Interviewer: The starting design is a 65-residue minibinder against isopentenyl-diphosphate Delta-isomerase from Morganellaceae.

Target: MEDNLILVNENDIPVGTMSKLLAHQLGNLHRAFSVFIFNPNGDLLIQQRAFHKYHSAGQWANSCCSHPKPGEETQEAAKRRLNEELGFTTDLEHVGSLIYRAEVSGGLIEHEYDHLFVGYYNQDFKVNLDEVAATRWVSIEQLTHEIELNRNQFTPWLRKILEKYPSLKFN

Starting design: EILELTDEQLEIFDRLYQQGKGERVLRMYRKMRRKNGGHFTRESLDEYFELLRRFLEGDEDADNF

How does the binder sit?

Designer: The structures and effects on binding are all computed, reflecting a model's judgment of the interface rather than any measurement. The binder's opening loop lies along target Q48, W60 and Q153. Its three helices gather around the target loop carrying F51 and H52, with the first also reaching target S105 and G106, and the second target L129 and D130.

Interviewer: What happens with E4Y+Q18E?

Designer: Predicted binding is greatly improved. In the opening loop, binder E4 only grazes target Q48 and Q153, whereas tyrosine rests against target W60 and Q153 and hydrogen-bonds to E146. In the first helix, binder Q18 touches target G106, but glutamate finds no lasting partner. Binder D7, V25 and R30 also gain contacts. Position 4 looks the likelier contributor, though neither mutation is tested alone. This variant becomes the incumbent, the best design so far and the base for further mutations.

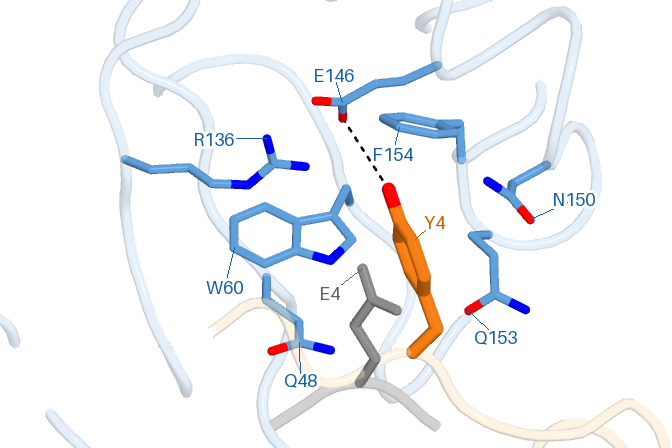
Binder mutation E4Y, with the old side chain gray, the new one orange, and target residues including W60, E146 and Q153 blue. Throughout, dashed lines are the polar contacts of just the one model drawn; the text goes by what most predictions agree on, which may be fewer bonds.

Interviewer: How does I2E+D14E fare?

Designer: It ranks far worse, and the binder cannot be placed reliably. In the incumbent, binder I2 lies against target W60 and R136, while binder D14 meets target S105 and hydrogen-bonds to the G106 backbone. Charging a hydrophobic contact could be costly, as could lengthening a closely fitted acid, but the two cannot be separated.

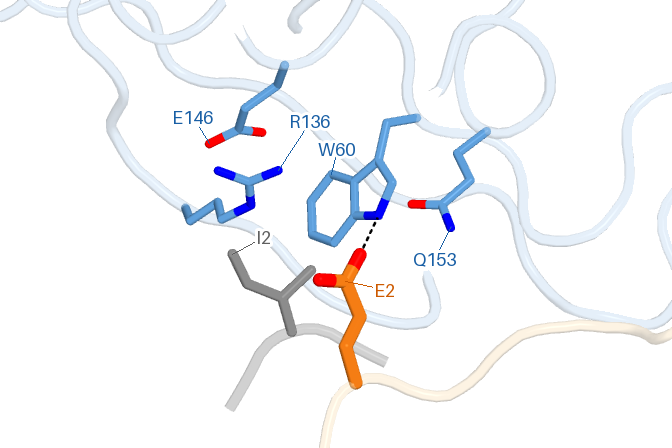
Binder mutation I2E beside target W60 and R136.

Interviewer: And L5V?

Designer: Predicted binding is reduced. Like leucine, valine in this binder loop touches target F51 and G58 and keeps a backbone hydrogen bond to Q153. However, binder Y4 loses its bond to target E146, and binder L10 leaves target N152. The shorter, beta-branched side chain may shift how its neighbors settle.

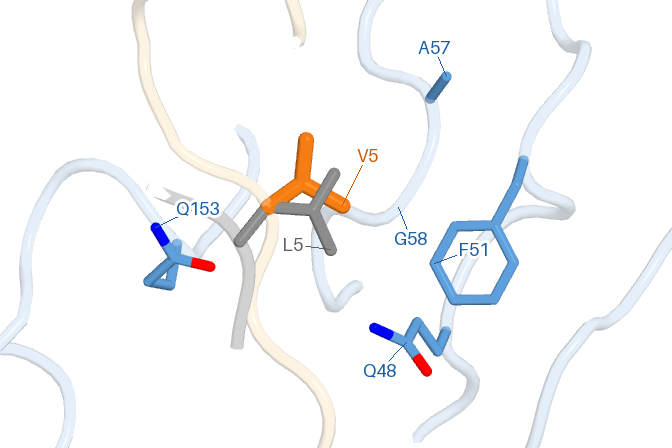
Binder mutation L5V with target F51, G58 and Q153.

Interviewer: What about R33F+L45R?

Designer: It underperforms badly in silico. Binder R33, in the second helix, forms a salt bridge with target D130 and a hydrogen bond to the L129 backbone; phenylalanine keeps only the packing against L129. In the third helix, binder R45 still meets target F51, but brings a charge to an aromatic contact. Either change could explain the drop.

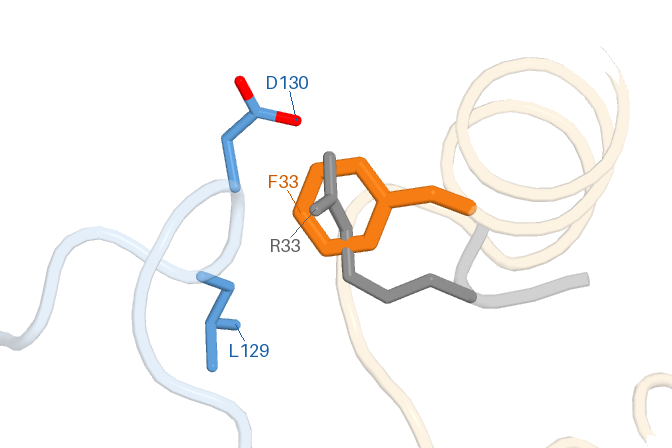
Binder mutation R33F beside target L129 and D130.

Interviewer: What does L26F do?

Designer: The variant is predicted to bind more weakly. Binder L26, in the second helix, rests on target H52. Phenylalanine keeps that contact and also reaches target D130, while binder L10 loses target N152. A ring is probably a poor neighbor for that carboxylate, and its bulk may nudge the binder aside.

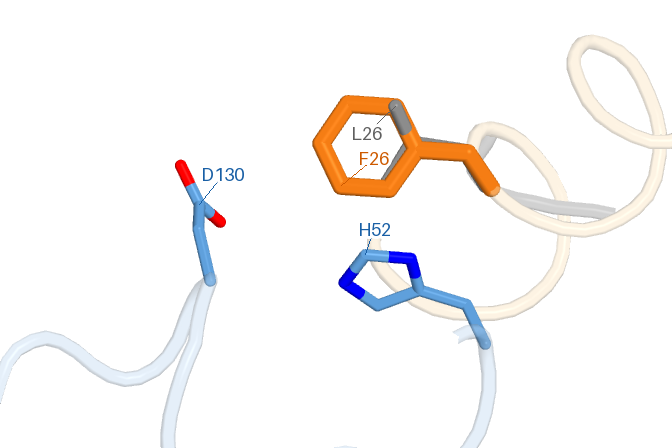
Binder mutation L26F with target H52 and D130.

Interviewer: How about Y4F+F40H?

Designer: Predicted binding is sharply reduced, with no dependable placement of the binder. Phenylalanine lacks the hydroxyl that binder Y4 can offer target E146. Histidine is more polar than binder F40, a loop residue that leans on target F51, and may cover that ring less well. Which matters more is unresolved.

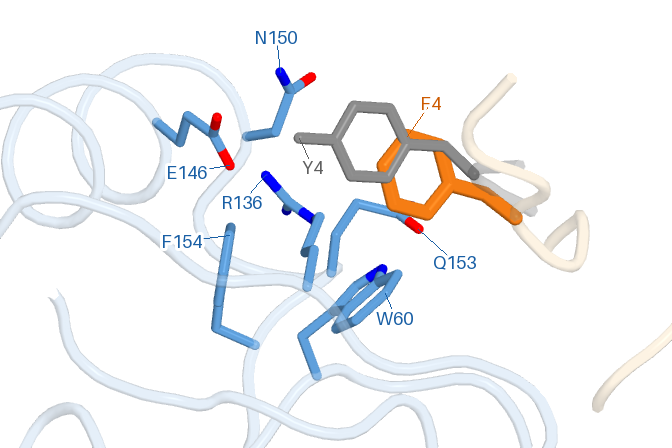
Binder mutation Y4F near target W60, E146 and Q153.

Interviewer: And R30L+Y48R?

Designer: This pair ranks far worse, again without a trustworthy arrangement of the complex. In the incumbent, binder R30 pairs with target D130, and binder Y48, in the third helix, touches target F51 and hydrogen-bonds to its backbone. Losing the salt bridge and replacing an aromatic contact with a charge are both plausible causes.

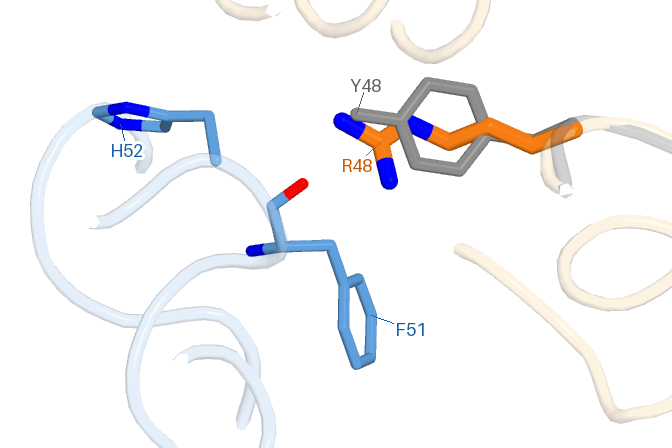
Binder mutation Y48R near target F51 and H52, with the variant superimposed on the incumbent's pose.

Interviewer: What happens with R30N?

Designer: It is computed to be strongly unfavorable. Arginine reaches from the binder's second helix to form a salt bridge with target D130, which the shorter, neutral asparagine scarcely contacts. As a single mutation, this is cleaner evidence that charge or reach matters here.

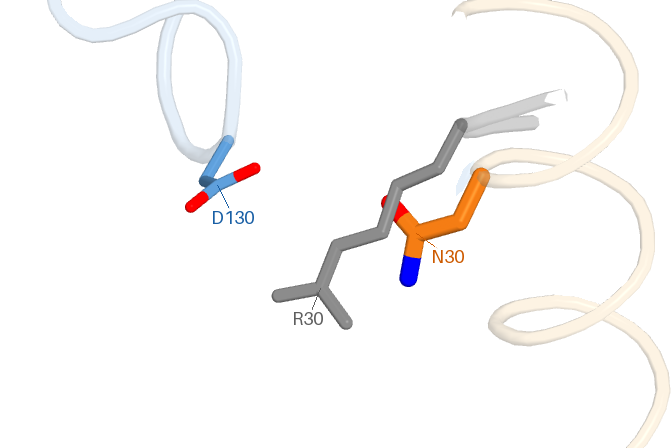
Binder mutation R30N beside target D130.

Interviewer: How does F13I compare?

Designer: It ranks better and becomes the incumbent. Binder F13, in the first helix, contacts target F51, H52 and A57, while isoleucine touches only H52. Binder L3 now reaches target F51, and binder L5 and L10 reach target A57, although hydrogen bonds to target E146 and Q153 disappear. A smaller side chain may let the surrounding residues settle around the target loop.

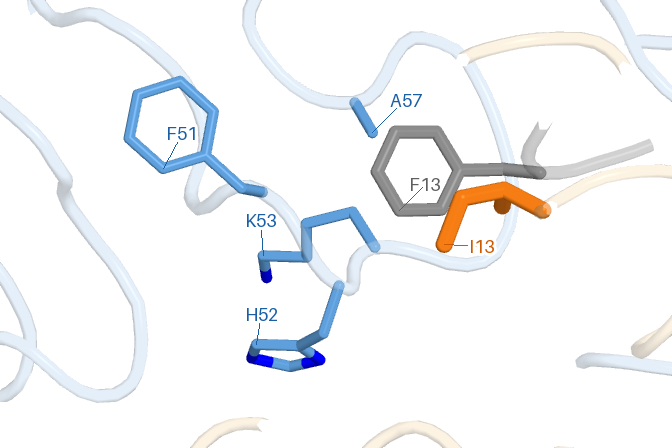
Binder mutation F13I with target F51, H52 and A57.

Interviewer: What about L5F?

Designer: Predicted binding is reduced. Binder L5 lies against target F51 and A57 in this incumbent. Phenylalanine instead meets target G58, Q59 and Q153, regaining the backbone hydrogen bond to Q153. Binder L3 also leaves target F51, so the new contacts perhaps fail to repay the lost cover on that ring.

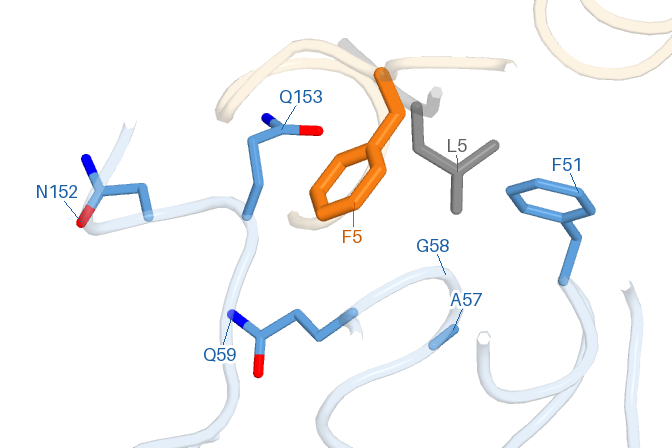
Binder mutation L5F among target F51, G58, Q59 and Q153.

Interviewer: And Y4L+I13T?

Designer: This variant is predicted to bind more tightly, and both mutations carry forward. Binder L4 touches target Q153 as tyrosine does. Binder T13 retains target H52, adds A57 and hydrogen-bonds to the F51 backbone. Binder L5 returns to target G58 and Q153, and binder D7 bonds to target N152. Threonine's small size and hydroxyl plausibly suit the target's loop backbone, but the credit may be shared with position 4.

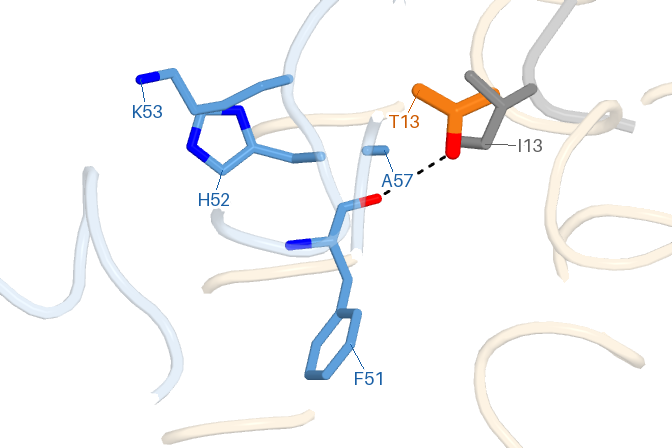
Binder mutation I13T with target F51, H52 and A57.

Interviewer: What does R30M do?

Designer: It underperforms the new incumbent in silico. Methionine is long enough to touch target D130 but cannot form arginine's salt bridge, and binder D14 loses contacts with target Y54 and H55. Together with R30N, this suggests that reach is insufficient without positive charge.

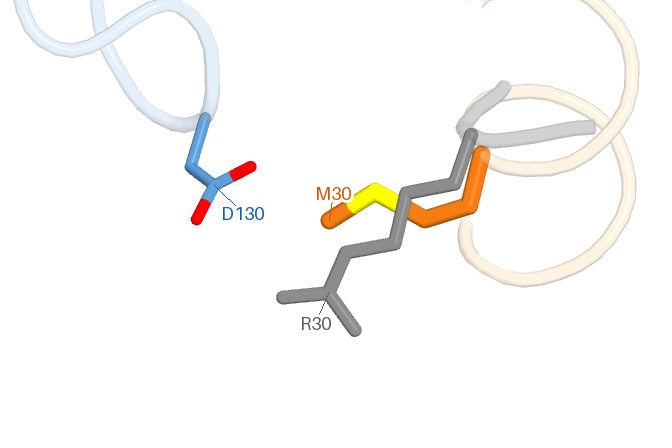
Binder mutation R30M beside target D130.

Interviewer: How does L4K+Y29E fare?

Designer: It ranks worse. Binder K4 keeps the contact with target Q153. In the second helix, binder E29 still touches target F51 and H52 but lacks tyrosine's hydrogen bond to the target L129 backbone. An acid near target D130 may also be repelled, though a cost from the lysine cannot be excluded.

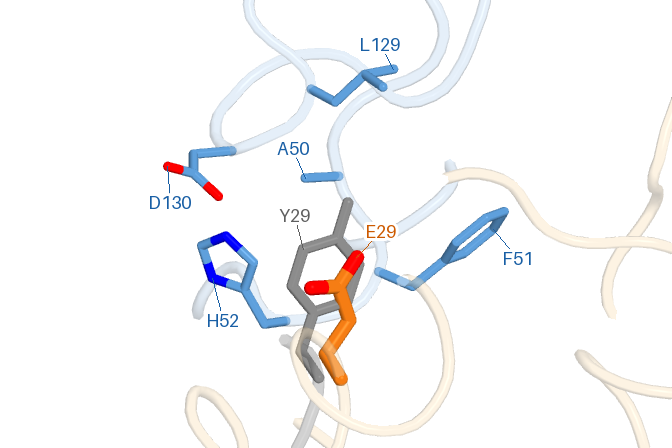
Binder mutation Y29E with target F51, H52, L129 and D130.

Interviewer: What about E18K+F49Y?

Designer: Predicted binding is greatly reduced. In this incumbent, binder E18 hydrogen-bonds to the backbone of target G106, which lysine hardly touches. Binder position 49, in the third helix, trades packing on target F51 for a hydrogen bond to its backbone, while binder T13 loses its own bond there. The new hydroxyl may compete with threonine, or the charge reversal may be responsible.

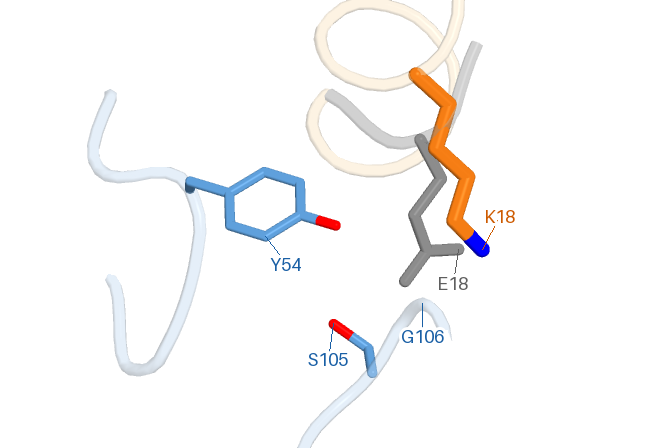
Binder mutation E18K near target Y54, S105 and G106.

Interviewer: And L5F+L10P?

Designer: The pair is computed to be highly unfavorable. Binder F5 again leaves target F51 for the surface around Q59, this time losing the hydrogen bond to target Q153. Binder L10 contacts target Q59 and N152, whereas proline merely brushes A57 and may distort the first helix. Binder T13 also loses its bond to target F51.

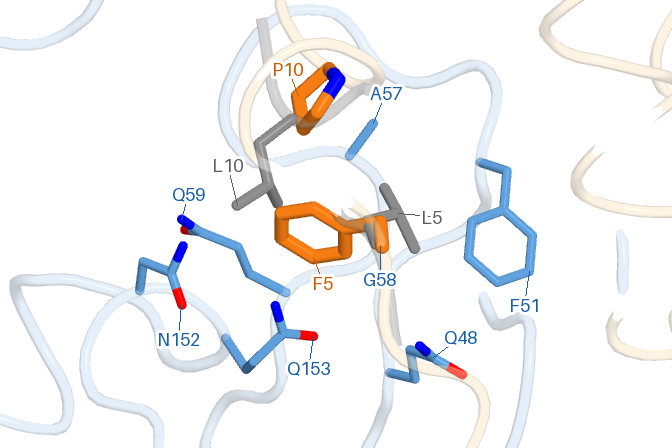
Binder mutations L5F+L10P with target F51, A57, Q59, N152 and Q153.

Interviewer: What does R33F do alone?

Designer: It is predicted to bind more weakly. The ring stays against target L129 but gives up arginine's hydrogen bond there and its salt bridge with target D130. Binder T13 also loses contacts with target F51 and H52. The mutation is therefore unfavorable even without L45R, probably because packing cannot replace those polar links.

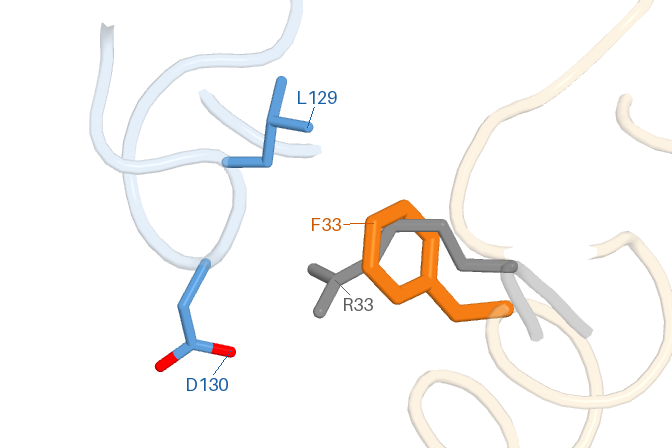
Binder mutation R33F with target L129 and D130.

Interviewer: How about T13I+L26Y?

Designer: It ranks worse. Binder I13 lacks threonine's hydrogen bond to target F51 and only skims that loop, while binder Y26 touches target H52 as leucine does. Binder I2 loses target R136, and binder L5 its bond to target Q153. This fits a preference for threonine at 13 and for no ring at 26, without isolating either.

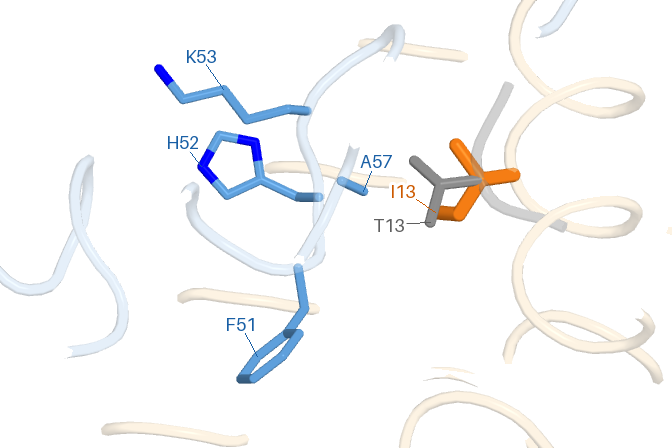
Binder mutation T13I with target F51, H52 and K53.

Interviewer: Which design ranks best overall?

Designer: The one carrying E4L+F13T+Q18E relative to the start. It ranks far better than the starting design, and its interface is predicted with confidence.

Final design: EILLLTDEQLEITDRLYEQGKGERVLRMYRKMRRKNGGHFTRESLDEYFELLRRFLEGDEDADNF

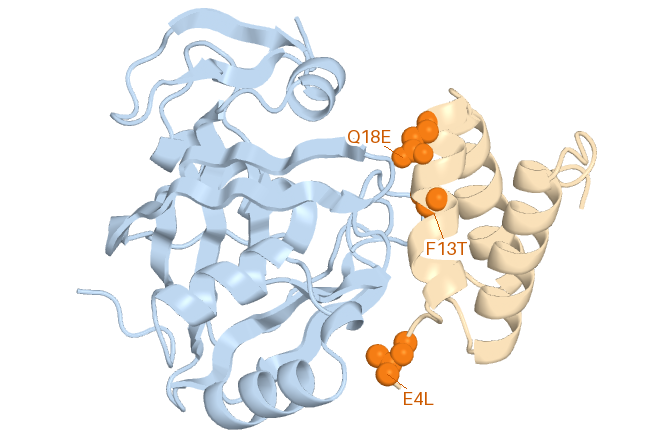
The final complex, with the target pale blue, the binder pale orange and the side chains of E4L+F13T+Q18E as orange spheres.

Interviewer: What does this target want from a binder?

Designer: The predictions favor a largely hydrophobic cradle for target F51, built from binder L5, Y29, F40, L45, Y48 and F49, with binder V25 and L26 against target H52. Binder position 13 does better with something smaller than phenylalanine, and the best design has threonine there. Hydrogen bonds from binder T13, D14, Y17, E18, Y29 and Y48 meet the target's loop backbones. Target D130 favors arginine at both binder positions 30 and 33. At the edge, binder I2 covers target W60 and binder L10 meets target N152, while leucine or tyrosine at binder position 4 appears in the better variants.

Single mutations argue against neutral replacements for either arginine, valine or phenylalanine at binder position 5, and a bulky ring at 26. Less certainly, the paired mutations argue against new charges in hydrophobic contacts, extra polarity around target F51, lysine at binder position 18 and proline in the first helix.